Fitting a nanobody to the prophage integrase IntA

This site on IntA, a prophage integrase from Pseudidiomarina, poses a problem of charge and shape. Its strands are crowded with arginine and lysine, whose positive tips sit on long, greasy stems, while the helical part mixes charged and hydrophobic residues. A binder can pair with the charges, lie against the stems or hydrogen bond to the backbone.

The target: MPRNTKPLSAREVSEAKPKDKEYNLSDGQGLHLRVKPSGKRVWIFNYFEPFTKRRRNLTLGTFPDLSLALAREKRQQNRELLAQDIDPISHRDEQFETKRAAANNTFKAGRV

The starting nanobody: EVQLVESGGGLVQAGGSLRLSCVASGIIFISDDMAWYRQPPGNERDWVATIDGDTTNYADSVKGRFTVSRDNAKNTLYLQMNSLEPEDTATYYCWDDNYLIWGQGTLVTVSS

All structures and outcomes here are computed, not measured. Numbering is sequential along each chain. Each step alters the binder and is compared with the parent sequence, the best design so far.

Q: In CDR3, D97 forms a salt bridge with target R34, and L100 rests on target R55 and R56. Is D97→Y + L100→I predicted to engage the target more strongly?

A: Yes, more strongly, and this becomes the parent sequence. Y97 lies against target R34 and N57, keeping its backbone hydrogen bond to N57, and I100 adds contact with N57. Broader packing may explain the gain, but neither substitution can be credited alone.

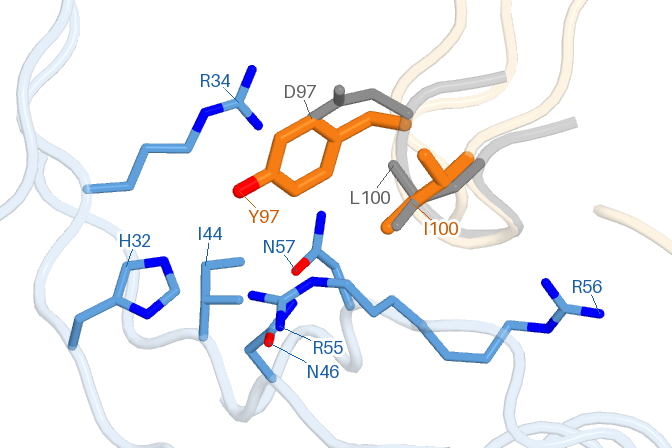
D97→Y + L100→I near target R34 and R55 to N57, with old side chains gray, new ones orange and target residues blue. In every panel, a dashed line is a polar contact in that particular model; the discussion ignores those that don't recur across predictions.

Q: D33 in CDR1 now pairs with target R34 and K36. Should we expect D33→W to bind less or more avidly?

A: Far less avidly, with no reliable pose. Tryptophan is bulky and cannot form either salt bridge.

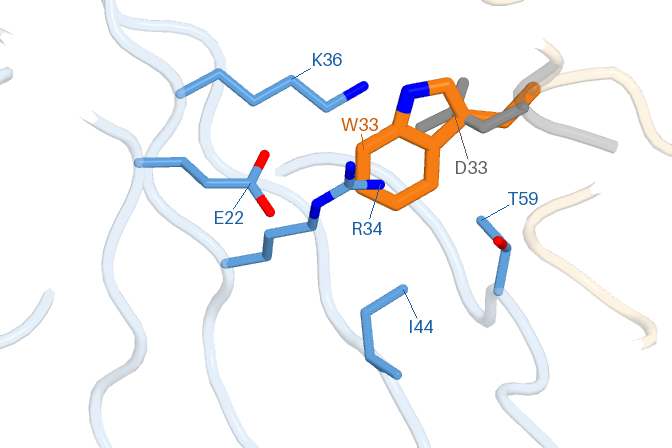
D33→W, overlaid on the parent pose, near target R34 and K36.

Q: D52 in CDR2 pairs with target K36 and K40. Does D52→E make a weaker or stronger predicted partner?

A: Weaker, it appears. Both salt bridges survive, but binder D33 and Y97 lose target R34, and binder E1 loses target R54. The longer side chain may nudge the binder out of place.

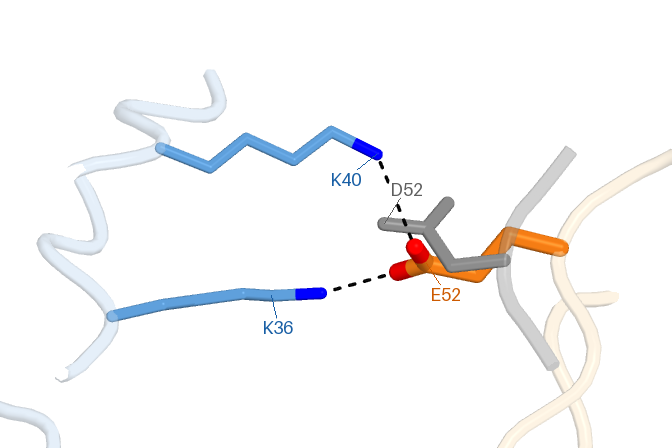
D52→E beside target K36 and K40.

Q: D52 holds those lysines, while N98 in CDR3 hydrogen bonds to target T59 and the N57 backbone. Will D52→E + N98→T strengthen predicted binding?

A: No, it weakens greatly, and the pose is uncertain. D52→E alone costs less, so threonine probably adds damage, perhaps by missing asparagine's hydrogen bonds.

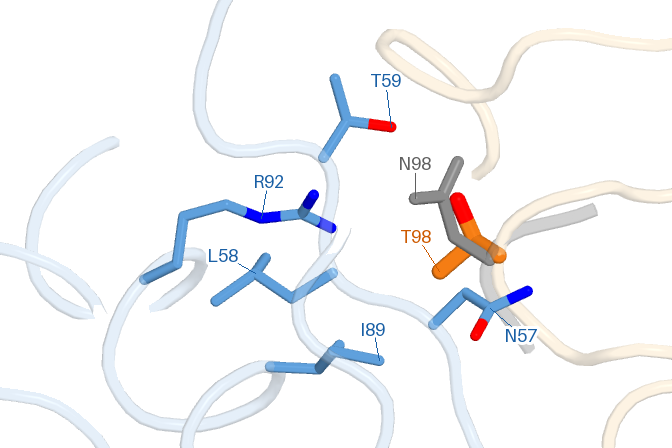
N98→T near target N57 and T59.

Q: I100 rests on target R55, R56 and N57. Is I100→K expected to bind less or more avidly?

A: Much less avidly, and no dependable pose emerges. A positive charge beside two arginines is likely repelled.

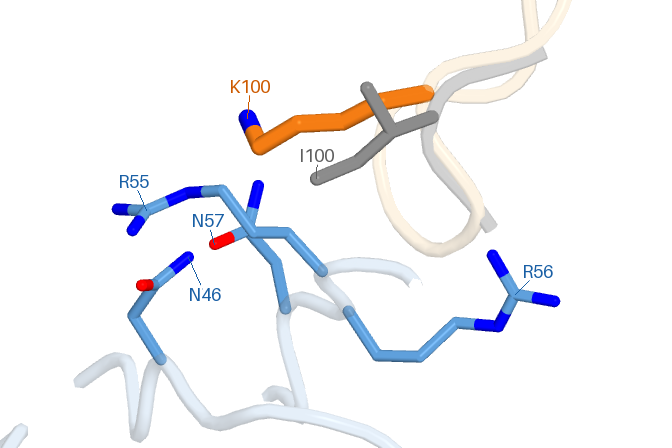
I100→K, overlaid on the parent pose, near target R55 to N57.

Q: At that same contact, is I100→Q a weaker or stronger partner in the prediction?

A: Weaker. Q100 only grazes target N46 and R55 to N57, while binder D33 loses target R34 and Y97 slips off target N57. A flexible polar side chain seems to pack less well than isoleucine.

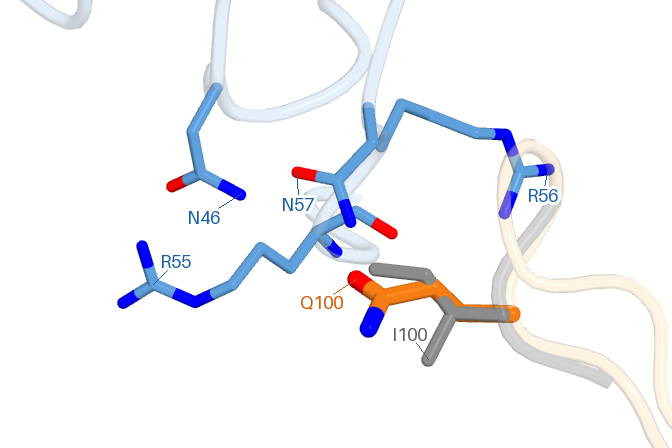
I100→Q beside target N46 and R55 to N57.

Q: D52 pairs with target K36 and K40; Y99 in CDR3 lies on target R56 and I89 and hydrogen bonds to D93. Will D52→L + Y99→L improve modelled engagement?

A: No, it falls sharply, leaving no trustworthy pose. An acid and an aromatic ring go together, so the blame cannot be divided.

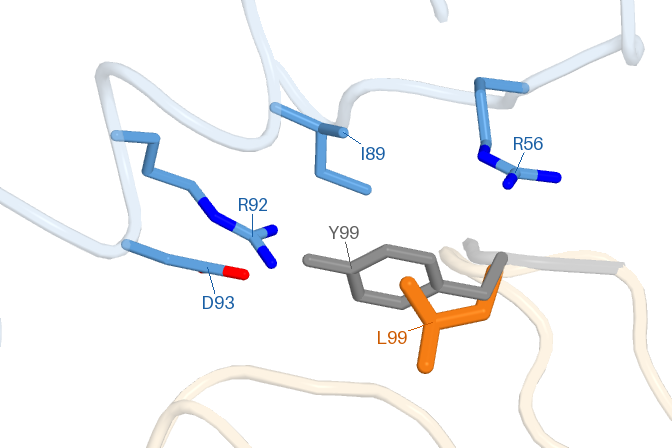
Y99→L, overlaid on the parent pose, near target R56, I89 and D93.

Q: Returning to I100 against target R55 to N57, is I100→F predicted to bind less or more avidly?

A: Far less avidly. F100 touches the same residues, but binder Y97 loses its packing on target R34 and N57, and binder E1 loses target R54. The ring may be too large to leave its neighbours seated.

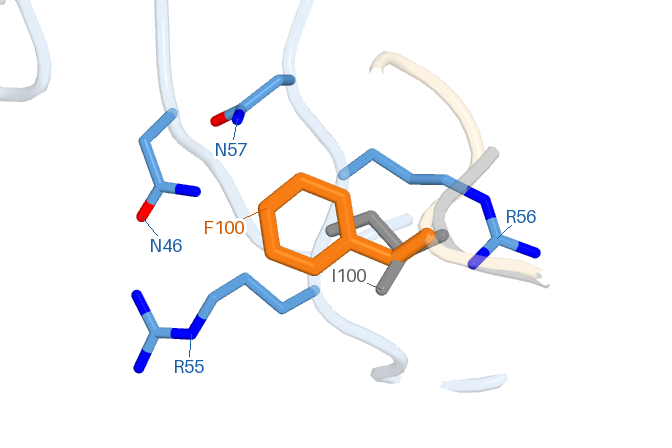
I100→F beside target R55 to N57.

Q: D33 bridges target R34 and K36. Does D33→Q give a weaker or stronger computed partner?

A: Much weaker, with no settled pose. Glutamine is polar but neutral, which suggests that the charge itself matters.

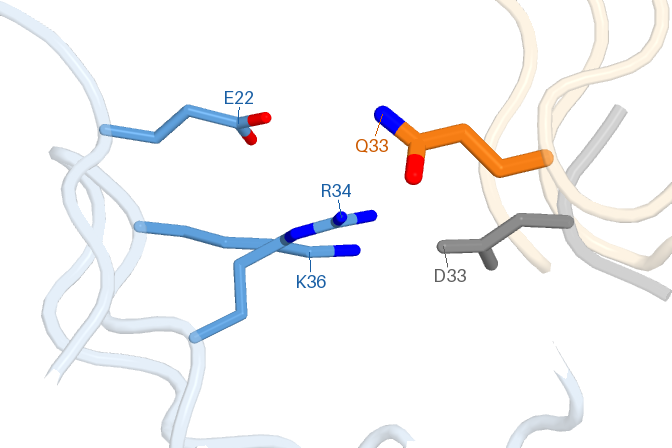
D33→Q near target R34 and K36.

Q: N98 hydrogen bonds to target N57 and T59. Is N98→L expected to engage more strongly?

A: No, far less strongly, and the binder cannot be placed reliably. Leucine is similar in size, so the missing side-chain hydrogen bonds are the likely cause.

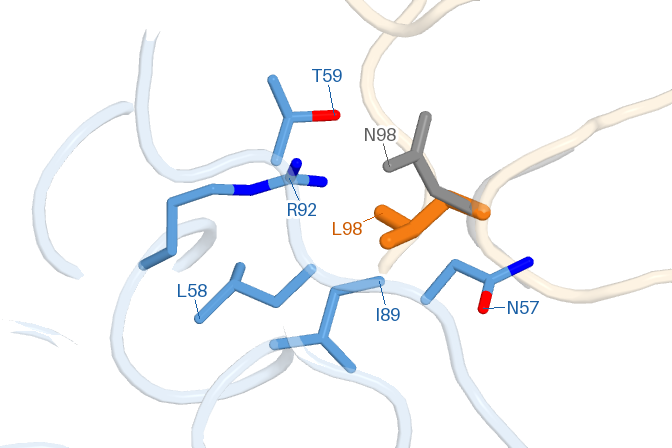
N98→L, overlaid on the parent pose, near target N57 and T59.

Q: Y99 contacts target R56, I89 and D93. Should Y99→D bind less or more avidly in the prediction?

A: Much less avidly, without a credible pose. Aspartate gives up the ring's packing and may bring negative charge too near target D93.

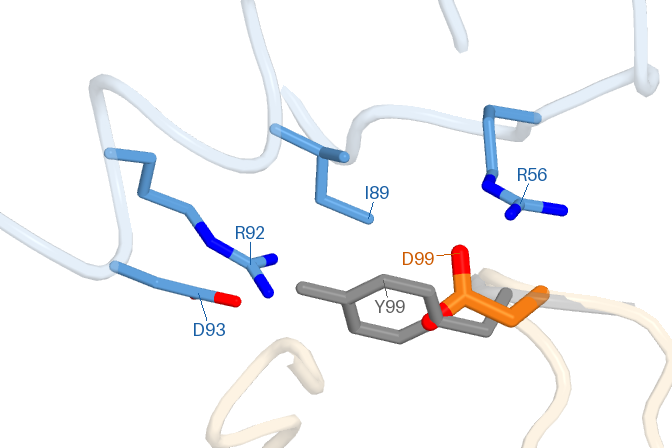
Y99→D, overlaid on the parent pose, near target R56, I89 and D93.

Q: I100 lies against target R55 and R56. Is I100→E a weaker or stronger predicted partner?

A: Far weaker, again with an uncertain pose. Since both charges fare badly, this spot seems to need nonpolar packing on the arginine stems.

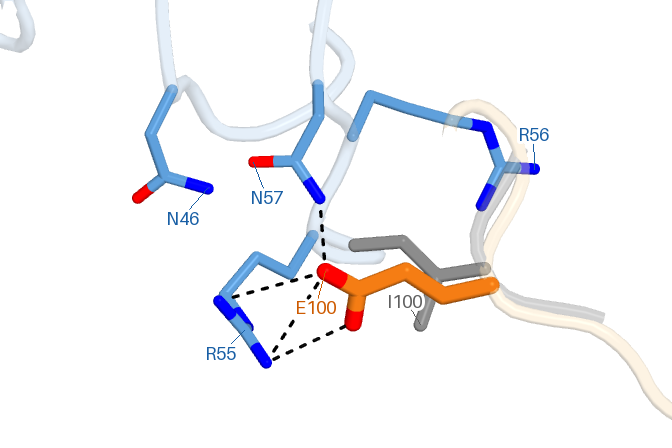
I100→E near target R55 to N57.

Q: S31 in CDR1 hydrogen bonds to target R92. Will S31→A strengthen modelled binding?

A: Yes, and the substitution joins the parent sequence. A31 merely brushes target R92. The hydrogen bond seems dispensable, but the contacts do not explain the gain.

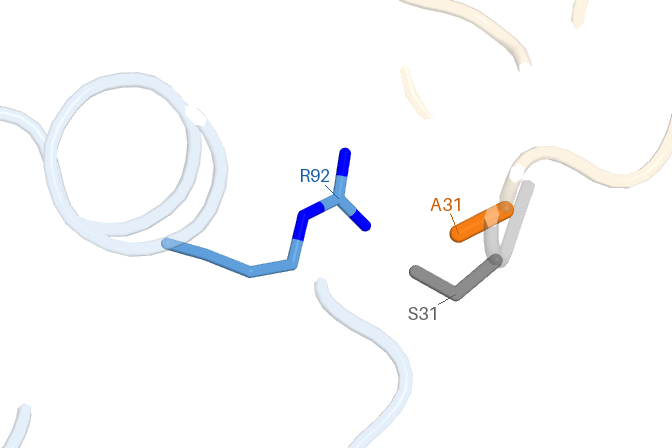
S31→A beside target R92.

Q: With D33 still paired to target R34 and K36, is D33→E expected to bind less or more avidly?

A: More avidly, so it too is carried forward. E33 keeps both salt bridges, and its extra reach may let it form them with less strain.

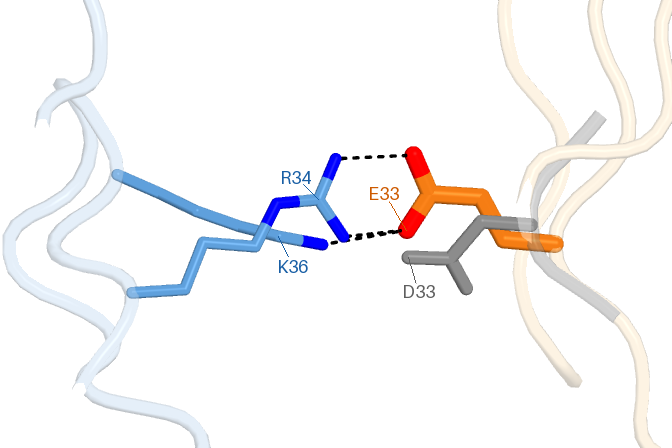
D33→E beside target R34 and K36.

Q: D52 pairs with target K36 and K40. Does D52→W make a weaker or stronger modelled partner?

A: Weaker, it appears. The binder shifts, and W52 settles on target T59, L60 and G61. New hydrogen bonds form, but binder I28 leaves target D93 and E97, and binder D32 nears the like-charged target D93. The new contacts apparently cannot repay the lost salt bridges and packing.

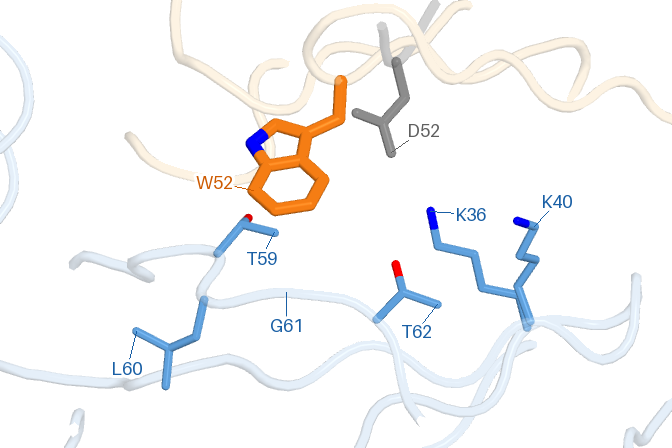
D52→W with target K36, K40 and T59 to T62.

Q: E33 bridges target R34 and K36, and I100 rests on target R55 to N57. Is E33→D + I100→F predicted to engage more strongly?

A: No, far less strongly. D33 holds only K36, and although F100 keeps its contacts, binder Y97 stops packing on target R34, I44 and N57. Both residues have already proved the poorer choice in single comparisons.

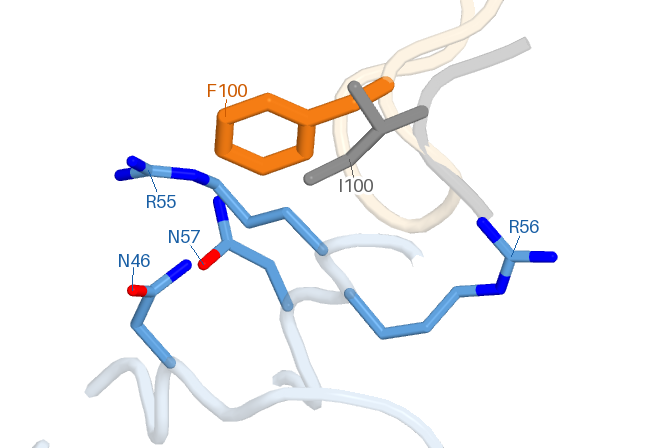
I100→F beside target R55 to N57.

Q: A31 brushes target R92, and Y97 lies on target R34, I44 and N57. Should we expect A31→D + Y97→E to bind less or more avidly?

A: Much less avidly. D31 finds no lasting contact. E97 pairs with target R34, but binder E33 loses that partner and sits near the like-charged target E22. The acids may compete for one arginine, though neither substitution is tested alone.

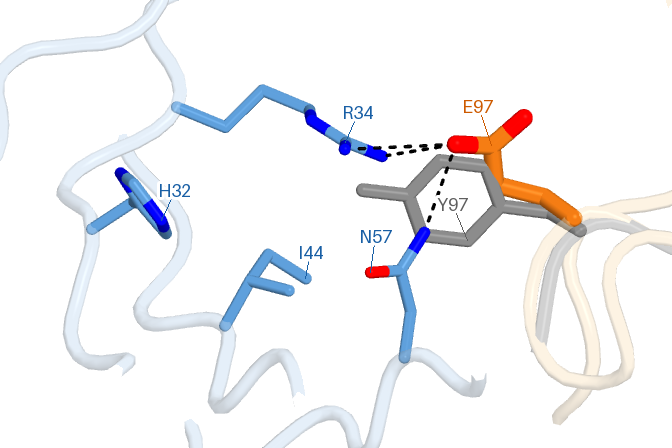
Y97→E beside target R34, I44 and N57.

Q: E33 pairs with target R34 and K36, and I100 packs against target R55 to N57. Is E33→Q + I100→D a weaker or stronger computed partner?

A: Far weaker. Q33 manages a hydrogen bond to R34 and D100 a salt bridge to R55, while binder D52 loses target K40. The result fits the earlier losses from neutralizing position 33 and charging position 100.

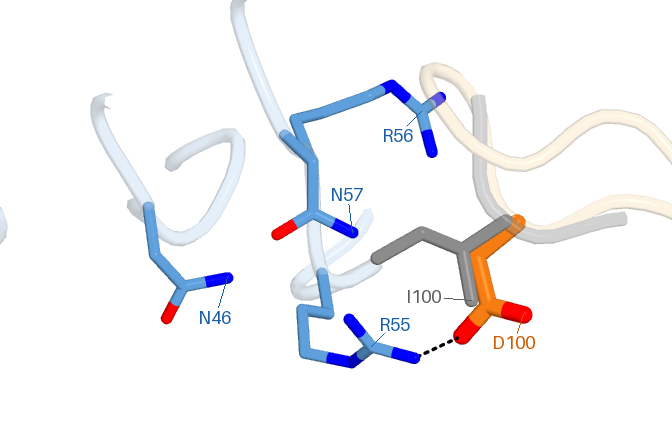
I100→D beside target R55 to N57.

Q: Y99 lies on target R56 and I89 and hydrogen bonds to D93. Will Y99→F strengthen predicted engagement?

A: No, it weakens. F99 keeps the packing and the backbone hydrogen bond to R56 but loses the bond to D93, so the hydroxyl appears to contribute.

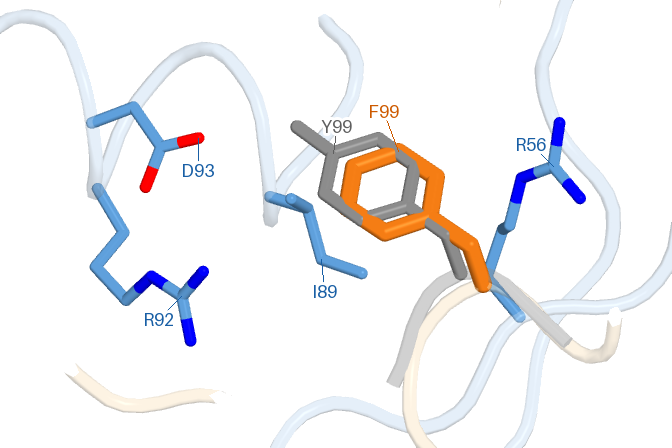
Y99→F beside target R56, I89 and D93.

The best design carries S31→A + D33→E + D97→Y + L100→I. Its modelled interface is confident, and it is predicted to bind far better than the start.

Its sequence: EVQLVESGGGLVQAGGSLRLSCVASGIIFIADEMAWYRQPPGNERDWVATIDGDTTNYADSVKGRFTVSRDNAKNTLYLQMNSLEPEDTATYYCWDYNYIIWGQGTLVTVSS

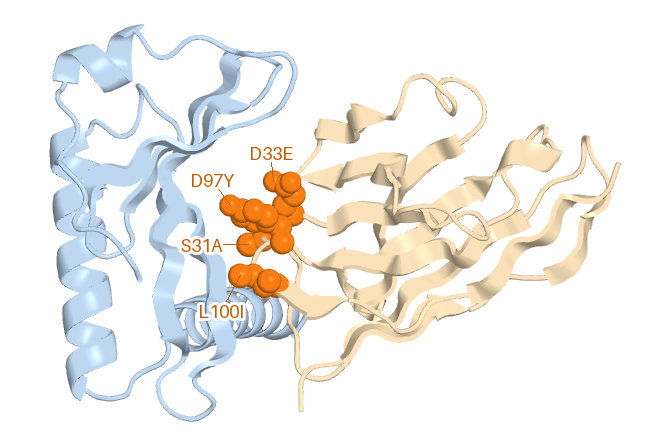
The final complex, with the target pale blue, the binder pale orange and the changed side chains as orange spheres.

For this target, the predictions favor acids in particular places: glutamate at binder position 33 for target R34 and K36, and the shorter aspartate at 52 for target K36 and K40. In CDR3 they favor packing and hydrogen bonds, with tyrosine at 97 across target R34, I44 and N57, asparagine at 98 for target N57 and T59, tyrosine at 99 reaching target R56, I89 and D93, and compact, nonpolar isoleucine at 100 against target R55 to N57. Alanine is preferred to serine at 31. Binder I28, I30 and D32 also contact the helical part, and E1 pairs with target R54, though these positions are untested.

The predictions argue against removing the charge at 33 or 52, replacing N98 or Y99, and putting a charged, polar or bulky side chain at 100. An arginine nearby is not reason enough to add an acid.